# Substitutions in an antibody Fv modelled against FK506-binding protein 2

The target is the FKBP-type PPIase domain of FK506-binding protein 2 from Emericella nidulans.

Target sequence: GDTVKMHYRGTLAEDGSQFDASYDRGTPFKFKLGAGRVIKGWDEGLLDMCVGEKRTLTIPPEYGYGDRGIGPIPGGATLIFQTELLEIE

Starting Fv, with heavy (HC) and light (LC) chains each numbered sequentially: VH: QVHLQQSGAELLRPGTSVKMSCKASGYSIGILGAGWTKQRPGHGLEWIGDIYSGIGRINYNEKFKGKATLTADKSSSTAYMQFSSLTSEDSAIYYCARGVFENLKYIYGAYWGQGTSVTVSS VL: DIILTQDELSNPVTSGESVSISCRSSKSFDDDGGNTRLNWFLQRPGQSPQLLIYLVSKRFSGVSDRFSGSGSGTDFTLEISRVKAEDVGVYYCQQTTDQEITFGGGTKLEIK

Predicted complex (target, then binder):
Amino acid sequence: GDTVKMHYRGTLAEDGSQFDASYDRGTPFKFKLGAGRVIKGWDEGLLDMCVGEKRTLTIPPEYGYGDRGIGPIPGGATLIFQTELLEIE
Amino acid sequence: QVHLQQSGAELLRPGTSVKMSCKASGYSIGILGAGWTKQRPGHGLEWIGDIYSGIGRINYNEKFKGKATLTADKSSSTAYMQFSSLTSEDSAIYYCARGVFENLKYIYGAYWGQGTSVTVSS
Amino acid sequence: DIILTQDELSNPVTSGESVSISCRSSKSFDDDGGNTRLNWFLQRPGQSPQLLIYLVSKRFSGVSDRFSGSGSGTDFTLEISRVKAEDVGVYYCQQTTDQEITFGGGTKLEIK
């Protein structure tokens, strides 16, 4: 339920290609954890994270963007997120 | 702020090819999706295809397979579309649009170019 | 394939009134997370399309709160309150599900 501030880098597990990164924008991503504001893999995978912690998430499609995919994410894709917790508000 | 600058108007003969460009300027916005959309006078919008240069993925509307060729130059932040075997039905305004992933959400058409007018004379 | 159908407005709209623009899909297209990737665009005369609404109801940055979107399943609506001269143009709905992108036929808004 906490509001967190994160940096992250998302890649496709299949070939390692990057589809998103907060680092490229220079602005951390702020959201309420566990509130359905992000994909399931984030809401579940980032629980109990400490400030300063870096965590790598491997997210199967059912916890990501599913069988249909979205934009550059093909259907059935497994996602790798490198995350870094900056703040808990 | 992202600006999408498209190449200038083209007047072409039937049976020839045209290659048009779409250059993004401003700032880096992660993995860029570049899509192309056709608008004939008095008609709506028709998606041609898109290219995701960061992952080497290209999607075409089946209607335009073999007609359109999408490429991109990541170093210059420029997307290209080539149309072959031009006919009068290819006379239209062609828009590029960029989709972005932002905060785990994909937003297609967040940015549009000014359009490239193509006229195929008979 | 998903087909998006938009009705024509029967009459020009009086400035200051509200208007509803409909978009119907041939089938539902929610993703596995329950999101419906339906967007709304305005194309003013002589201009490029501009994004108004994404994910059915979310306003894009810088878009007036006079625009709101709603709907579910196969039926979607764009509401424009206090219509102004600057709202004149063609409104398109769009979907991006299944790696395909389709647009509705457009709904022209005119002010009398």
């Amino acid at each position: 339920g906490d509001t967190v501030k994160m940096h992250y880098r998302g890649t496709l597990a299949e070939d390692g290609s990057q589809f998103d990164a907060s680092y490229d924008r220079g602005t951390p991503f702020k959201f309420k954890l566990g509130a359905g504001r992000v994909i399931k893999g984030w809401d579940e995978g980032l629980l109990d994270m400490c400030v300063g912690e870096k965590r790598t998430l491997t997210i199967p499609p059912e916890y990501g963007y599913g069988d249909r995919g979205i934009g550059p994410i093909p259907g059935g894709a497994t996602l790798i997120f490198q995350t870094e917790l900056l703040e808990i508000e | 702020q992202v600006h999408l600058q498209q190449s200038g108007a083209e007047l072409l003969r039937p049976g020839t090819s045209v290659k048009m460009s779409c250059k993004a300027s401003g700032y880096s916005i992660g993995i860029l999706g570049a899509g192309w959309t056709k608008q004939r006078p008095g008609h709506g919008l028709e998606w041609i295809g898109d290219i995701y240069s960061g992952i080497g993925r290209i999607n075409y509307n089946e209607k335009f397979k073999g007609k359109a060729t999408l490429t991109a130059d990541k170093s210059s932040s420029t997307a290209y579309m080539q149309f072959s075997s031009l006919t009068s039905e290819d006379s239209a305004i062609y828009y590029c649009a960029r989709g972005v992933f932002e905060n785990l959400k994909y937003i297609y058409g967040a940015y549009w170019g000014q359009g490239t007018s193509v006229t195929v004379s008979s | 394939d998903i087909i998006l159908t938009q009705d024509e407005l029967s009459n020009p709209v009086t400035s200051g009134e509200s208007v509803s623009i409909s978009c119907r899909s041939s089938k539902s297209f929610d993703d596995d997370g329950g999101n419906t990737r339906l967007n709304w665009f305005l194309q003013r005369p002589g201009q490029s399309p501009q994004l108004l609404i994404y994910l059915v109801s979310k306003r894009f940055s810088g878009v007036s709160d006079r625009f709101s979107g709603s709907g579910s399943g196969t039926d979607f609506t764009l509401e424009i309150s206090r219509v102004k001269a600057e709202d004149v143009g063609v409104y398109y709905c769009q979907q991006t599900t299944d790696q395909e992108i389709t647009f509705g036929g457009g709904t022209k808004l005119e002010i009398k």

All structures and effects described here are computational predictions, and none has been confirmed by experiment.

## HC S28L/Y52R/F101Y

HC S28L/Y52R/F101Y is predicted to impair binding severely relative to the starting design, the initial reference. In that design, HC Phe101 in CDR-H3 lies against target Phe19, Asp20, Tyr65, Ile70, Pro72 and Ile73. HC Tyr52 covers target Gly71 and Pro72, while HC Ser28 grazes target Asp24. Adding a hydroxyl and a charge at these largely nonpolar surfaces may be costly, but the variant has no reliable pose to show it.

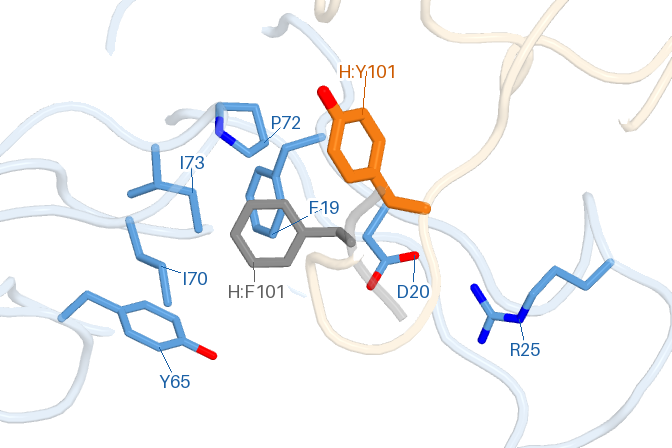
HC F101Y near target Phe19, Tyr65 and Ile70, with the old side chain gray, the new one orange and target residues blue. These views use one predicted model apiece and draw its polar contacts as dashes; some don't hold up in repeat predictions, and the text doesn't count them.

## HC S28D/Y52H/Y106Q

HC S28D/Y52H/Y106Q is expected to hurt. HC His52 preserves the tyrosine's contacts and HC Asp28 makes no lasting ones. In CDR-H3, HC Gln106 keeps target Ile70 and Gly71 but loses Pro72. Aromatic rings pack well against proline, so the polar replacement plausibly contributes to the decline.

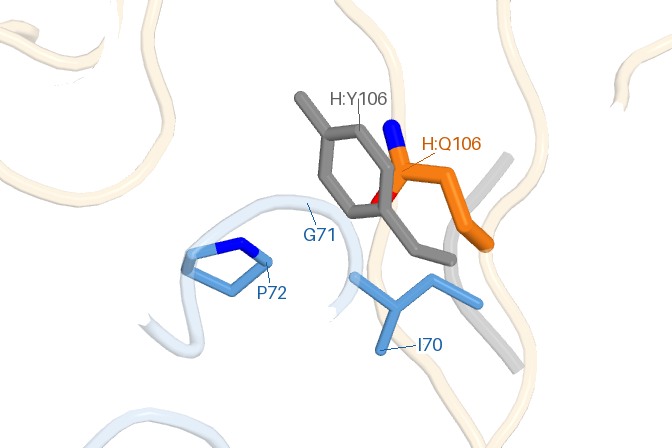
HC Y106Q beside target Ile70, Gly71 and Pro72.

## HC F101L/L104V

HC F101L/L104V, which shrinks two CDR-H3 side chains, is computed to be highly unfavorable. In the reference, HC Leu104 occupies a pocket lined by target Tyr8, Val38, Ile39, Trp42 and Phe81, and its backbone hydrogen-bonds to target Tyr65. The variant cannot be placed with confidence. Both replacements are hydrophobic, which suggests that size and shape also matter.

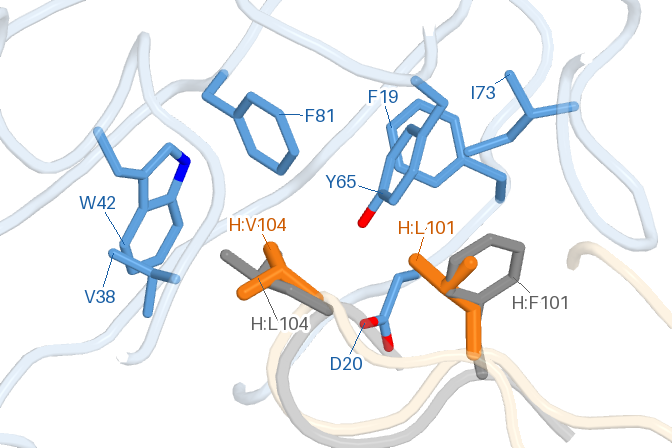
HC F101L/L104V with target Phe19, Trp42, Tyr65 and Phe81.

## HC R57E/L104R

HC R57E/L104R is predicted to impair binding greatly, and again no dependable pose emerges. HC Arg57 in CDR-H2 only brushes target Pro74, whereas HC Leu104 sits among nonpolar side chains. The cost of burying arginine there is the likelier explanation, although the substitutions are not separated.

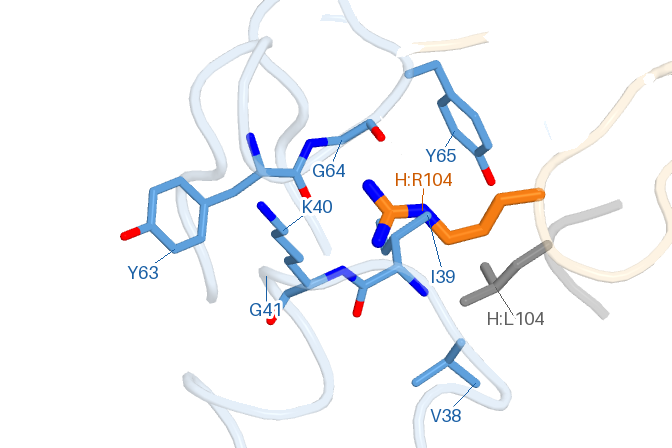
HC L104R, overlaid on the reference pose, near target Val38, Ile39 and Tyr65.

## HC K105R with LC E100P

HC K105R with LC E100P is predicted to improve binding and becomes the reference. HC Arg105 skims target Gly36 and Arg37, where lysine skimmed only Arg37. LC position 100, in CDR-L3, has no persistent contact before or after. Elsewhere, LC Asp32 gains contact with target Asp67 and a salt bridge to target Arg68. The benefit may therefore be indirect, perhaps through proline restricting its loop.

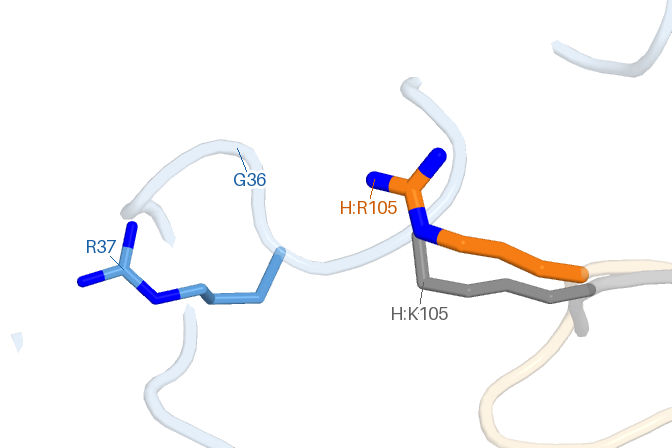
HC K105R next to target Gly36 and Arg37.

## HC G30Y/Y52I

HC G30Y/Y52I is computed to be unfavorable. HC Tyr30 in CDR-H1, like the glycine, finds no steady partner, and HC Ile52 still meets target Gly71 and Pro72. Other contacts rearrange, with HC Leu104 trading target Tyr8 for Phe29. A branched chain may cover the proline less well than a ring, but the contacts do not establish the cause.

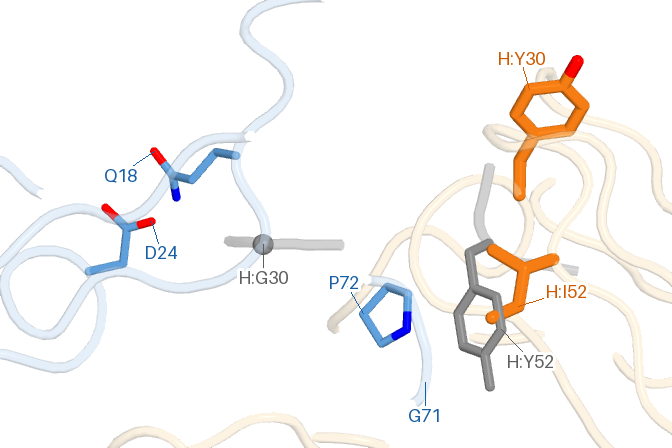
HC G30Y/Y52I with target Gln18, Asp24, Gly71 and Pro72.

## HC R57N with LC R37Y

HC R57N with LC R37Y is expected to help, and both substitutions are carried forward. In the reference, HC Arg57 touches target Pro74 and hydrogen-bonds to the Pro72 backbone. The shorter asparagine bonds to the backbone of both Gly71 and Pro72. In CDR-L1, LC Tyr37 keeps the arginine's packing against target Ile70 but gives up its bond to the Gly69 backbone. Neutral side chains may suit this uncharged stretch, and they could also reduce repulsion from target Arg68.

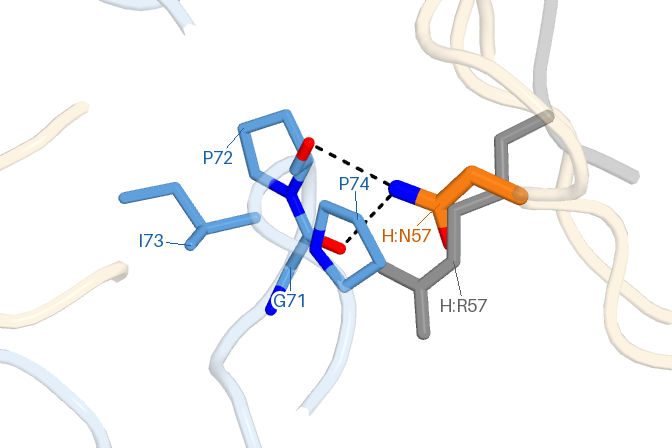
HC R57N alongside target Gly71, Pro72, Ile73 and Pro74.

## HC S28T/Y106L with LC Y37F

HC S28T/Y106L with LC Y37F is predicted to impair binding sharply. HC Leu106 retains target Ile70 but loses Gly71 and Pro72, LC Phe37 no longer holds Ile70, and HC position 28 stays clear of the target. The pose shifts, and HC Tyr52 also loses target Pro72. The replaced tyrosines may together steady the Fv on this loop.

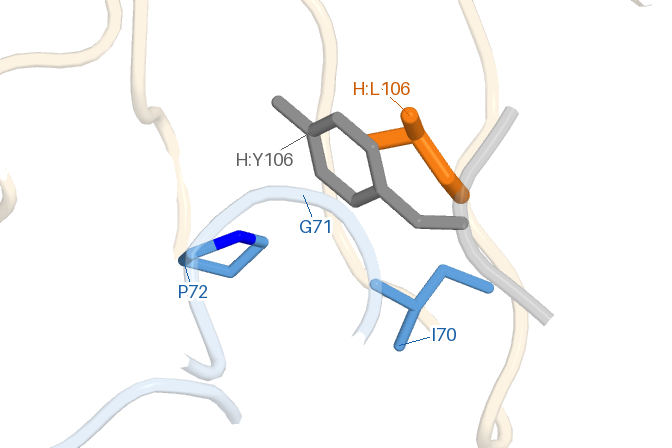
HC Y106L beside target Ile70, Gly71 and Pro72.

## HC Y52P/G54W

The CDR-H2 pair HC Y52P/G54W is expected to hurt. HC Pro52 keeps target Gly71 but not Pro72. HC Trp54 finds no stable contact where glycine lightly met target Asp15 and Ser17. The Fv moves, and HC Asn57 loses its bond to target Gly71. Either proline's rigidity or tryptophan's bulk could distort the binder loop.

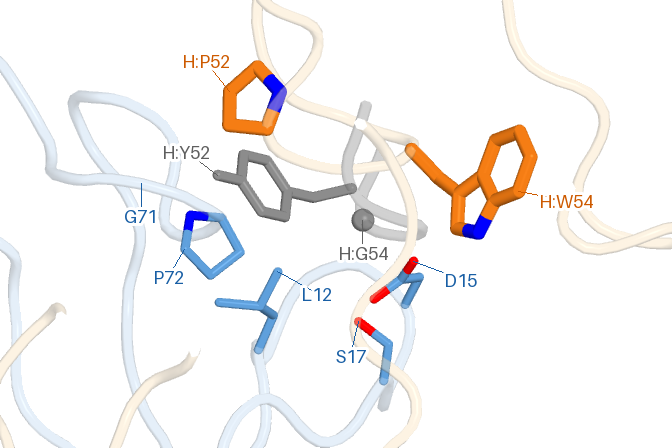
HC Y52P/G54W near target Asp15, Ser17, Gly71 and Pro72.

## HC G30T/F101W/N103G

HC G30T/F101W/N103G is computed to be favorable and becomes the reference. HC Trp101 preserves phenylalanine's packing against target Phe19, Asp20, Ile70, Pro72 and Ile73. It adds a hydrogen bond to the Phe19 backbone, presumably through the indole NH that phenylalanine lacks. HC Gly103 exchanges asparagine's contact with target Phe29 for a backbone bond to Tyr8, and HC Thr30 just reaches target Gln18 and Asp24. This variant alone cannot apportion the gain.

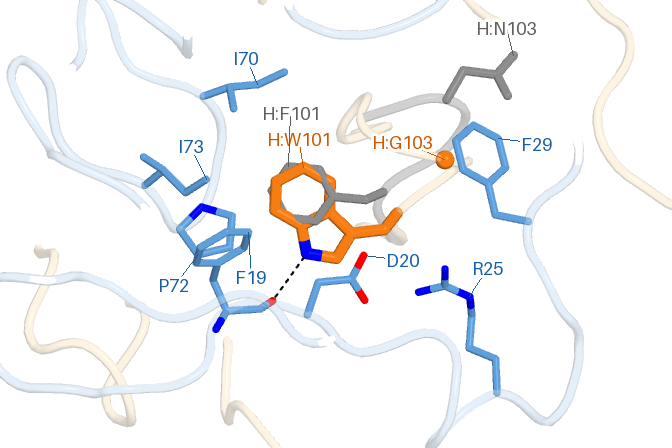
HC F101W/N103G with target Phe19, Asp20, Phe29 and Pro72.

## HC W101F/E102I with LC N35D

HC W101F/E102I with LC N35D is predicted to impair binding. Restoring phenylalanine removes the bond to target Phe19 and the packing against Ile70. HC position 102 and LC position 35 have no steady contacts in either form, although the salt bridge between LC Asp32 and target Arg68 also disappears.

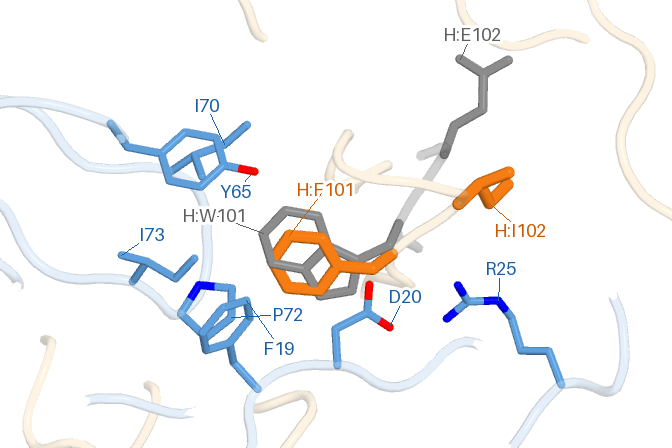
HC W101F/E102I near target Phe19, Arg25 and Ile70.

## HC G56D/W101F

HC G56D/W101F is expected to hurt. HC Phe101 again lacks the Phe19 bond and the Ile70 contact on the target. HC position 56 stays off the interface, but its neighbors HC Ile55 and Asn57 lose their packing on target Pro72, so removing this glycine may also contribute.

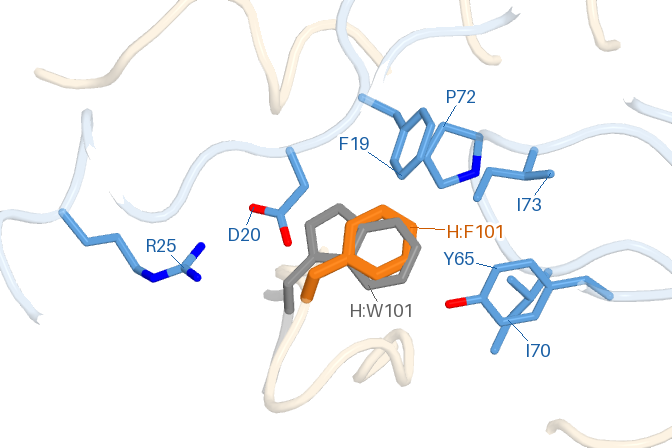
HC W101F with target Phe19, Ile70 and Pro72.

## HC E102I/G103N

HC E102I/G103N leaves predicted binding essentially unchanged. HC Asn103 regains target Phe29 in place of the backbone bond to Tyr8, and HC Ile102 remains unengaged. The salt bridge from LC Asp32 to target Arg68 is lost here too. With tryptophan retained at HC position 101, neither that bridge nor HC Gly103 appears essential.

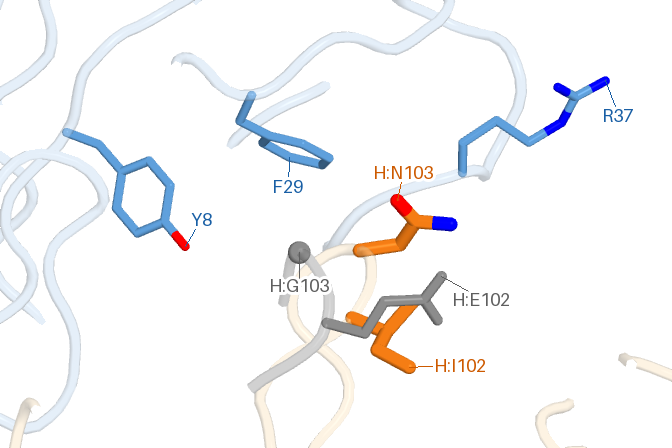
HC E102I/G103N near target Tyr8, Phe29 and Arg37.

## HC G54N/G103N with LC G33L

HC G54N/G103N with LC G33L is computed to be neutral, so the reference stands. HC Asn54 hydrogen-bonds to the target Gln18 backbone, and HC Asn103 again swaps target Tyr8 for Phe29. LC Leu33 in CDR-L1 grazes target Glu62, Gly64 and Tyr65. CDR-H2 meanwhile loses packing against target Pro72 and Pro74, which may offset the additions.

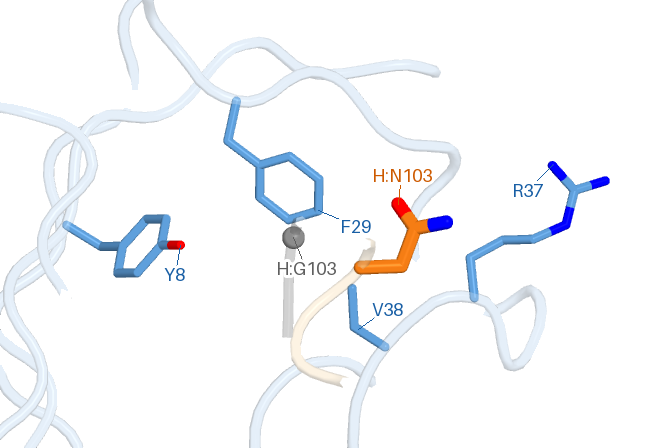
HC G103N with target Tyr8, Phe29 and Val38.

## HC G54N/W101F with LC G33L

HC G54N/W101F with LC G33L is computed to be unfavorable. HC Asn54 now only skims target Pro72, LC Leu33 has no lasting contact, and HC Asn57 loses its bonds to the target backbone. HC Phe101 once more forfeits the Phe19 bond and Ile70 packing. Because HC G54N and LC G33L are tolerated in the preceding variant, removal of the tryptophan is the probable cause.

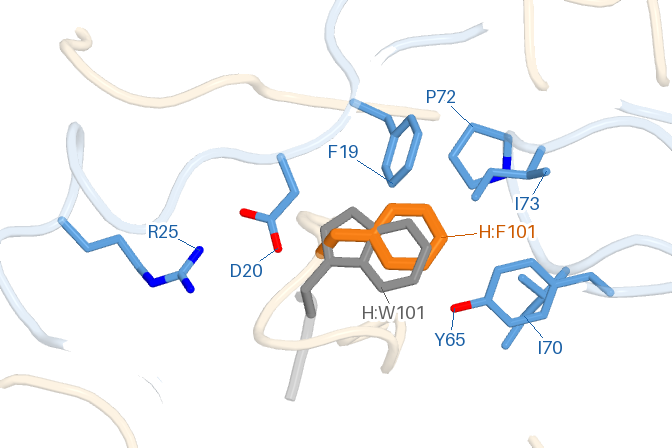
HC W101F beside target Phe19, Asp20 and Ile70.

## The resulting design and the target's preferences

The best design carries HC G30T/R57N/F101W/N103G/K105R and LC R37Y/E100P. It is predicted to bind far better than the starting Fv, with moderate confidence in the modelled interface.

Final sequence: VH: QVHLQQSGAELLRPGTSVKMSCKASGYSITILGAGWTKQRPGHGLEWIGDIYSGIGNINYNEKFKGKATLTADKSSSTAYMQFSSLTSEDSAIYYCARGVWEGLRYIYGAYWGQGTSVTVSS VL: DIILTQDELSNPVTSGESVSISCRSSKSFDDDGGNTYLNWFLQRPGQSPQLLIYLVSKRFSGVSDRFSGSGSGTDFTLEISRVKAEDVGVYYCQQTTDQPITFGGGTKLEIK

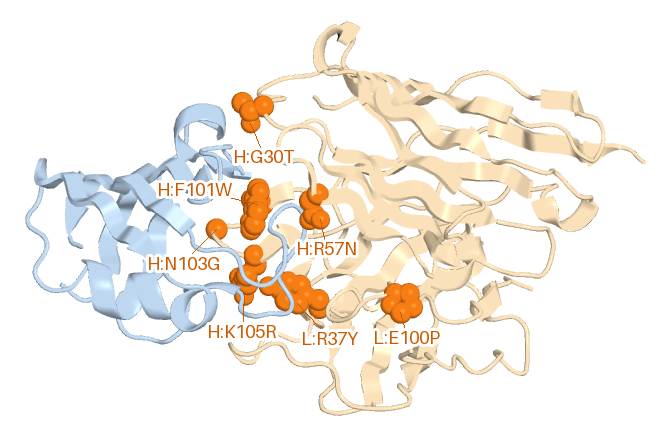
The final complex, with the target pale blue, the binder pale orange and side chains that differ from the start as orange spheres.

The predictions favor an interface centered on CDR-H3, with leucine at HC position 104 filling the hydrophobic pocket around target Trp42. At HC position 101 they favor tryptophan, which combines broad packing with a hydrogen bond to target Phe19. Every variant that reverts it to phenylalanine has weaker predicted binding, although none tests the reversion alone.

Along the target loop from Ile70 to Pro74, the preferred combination is tyrosine at HC positions 52 and 106 and LC position 37, with a short neutral hydrogen-bonding residue, asparagine, at HC position 57. HC Ile31 and Ile55 supply nonpolar packing against target Gln18 and Phe19. LC Asp32 and Asp98 complement target Arg68, though the Asp32 bridge seems dispensable, and HC position 103 accepts glycine or asparagine.

The changes to avoid, judging from variants that each combine several substitutions, are a smaller or charged residue at HC position 104, a smaller side chain at HC position 101, and loss of the tyrosines that line the target's Ile70–Pro72 segment.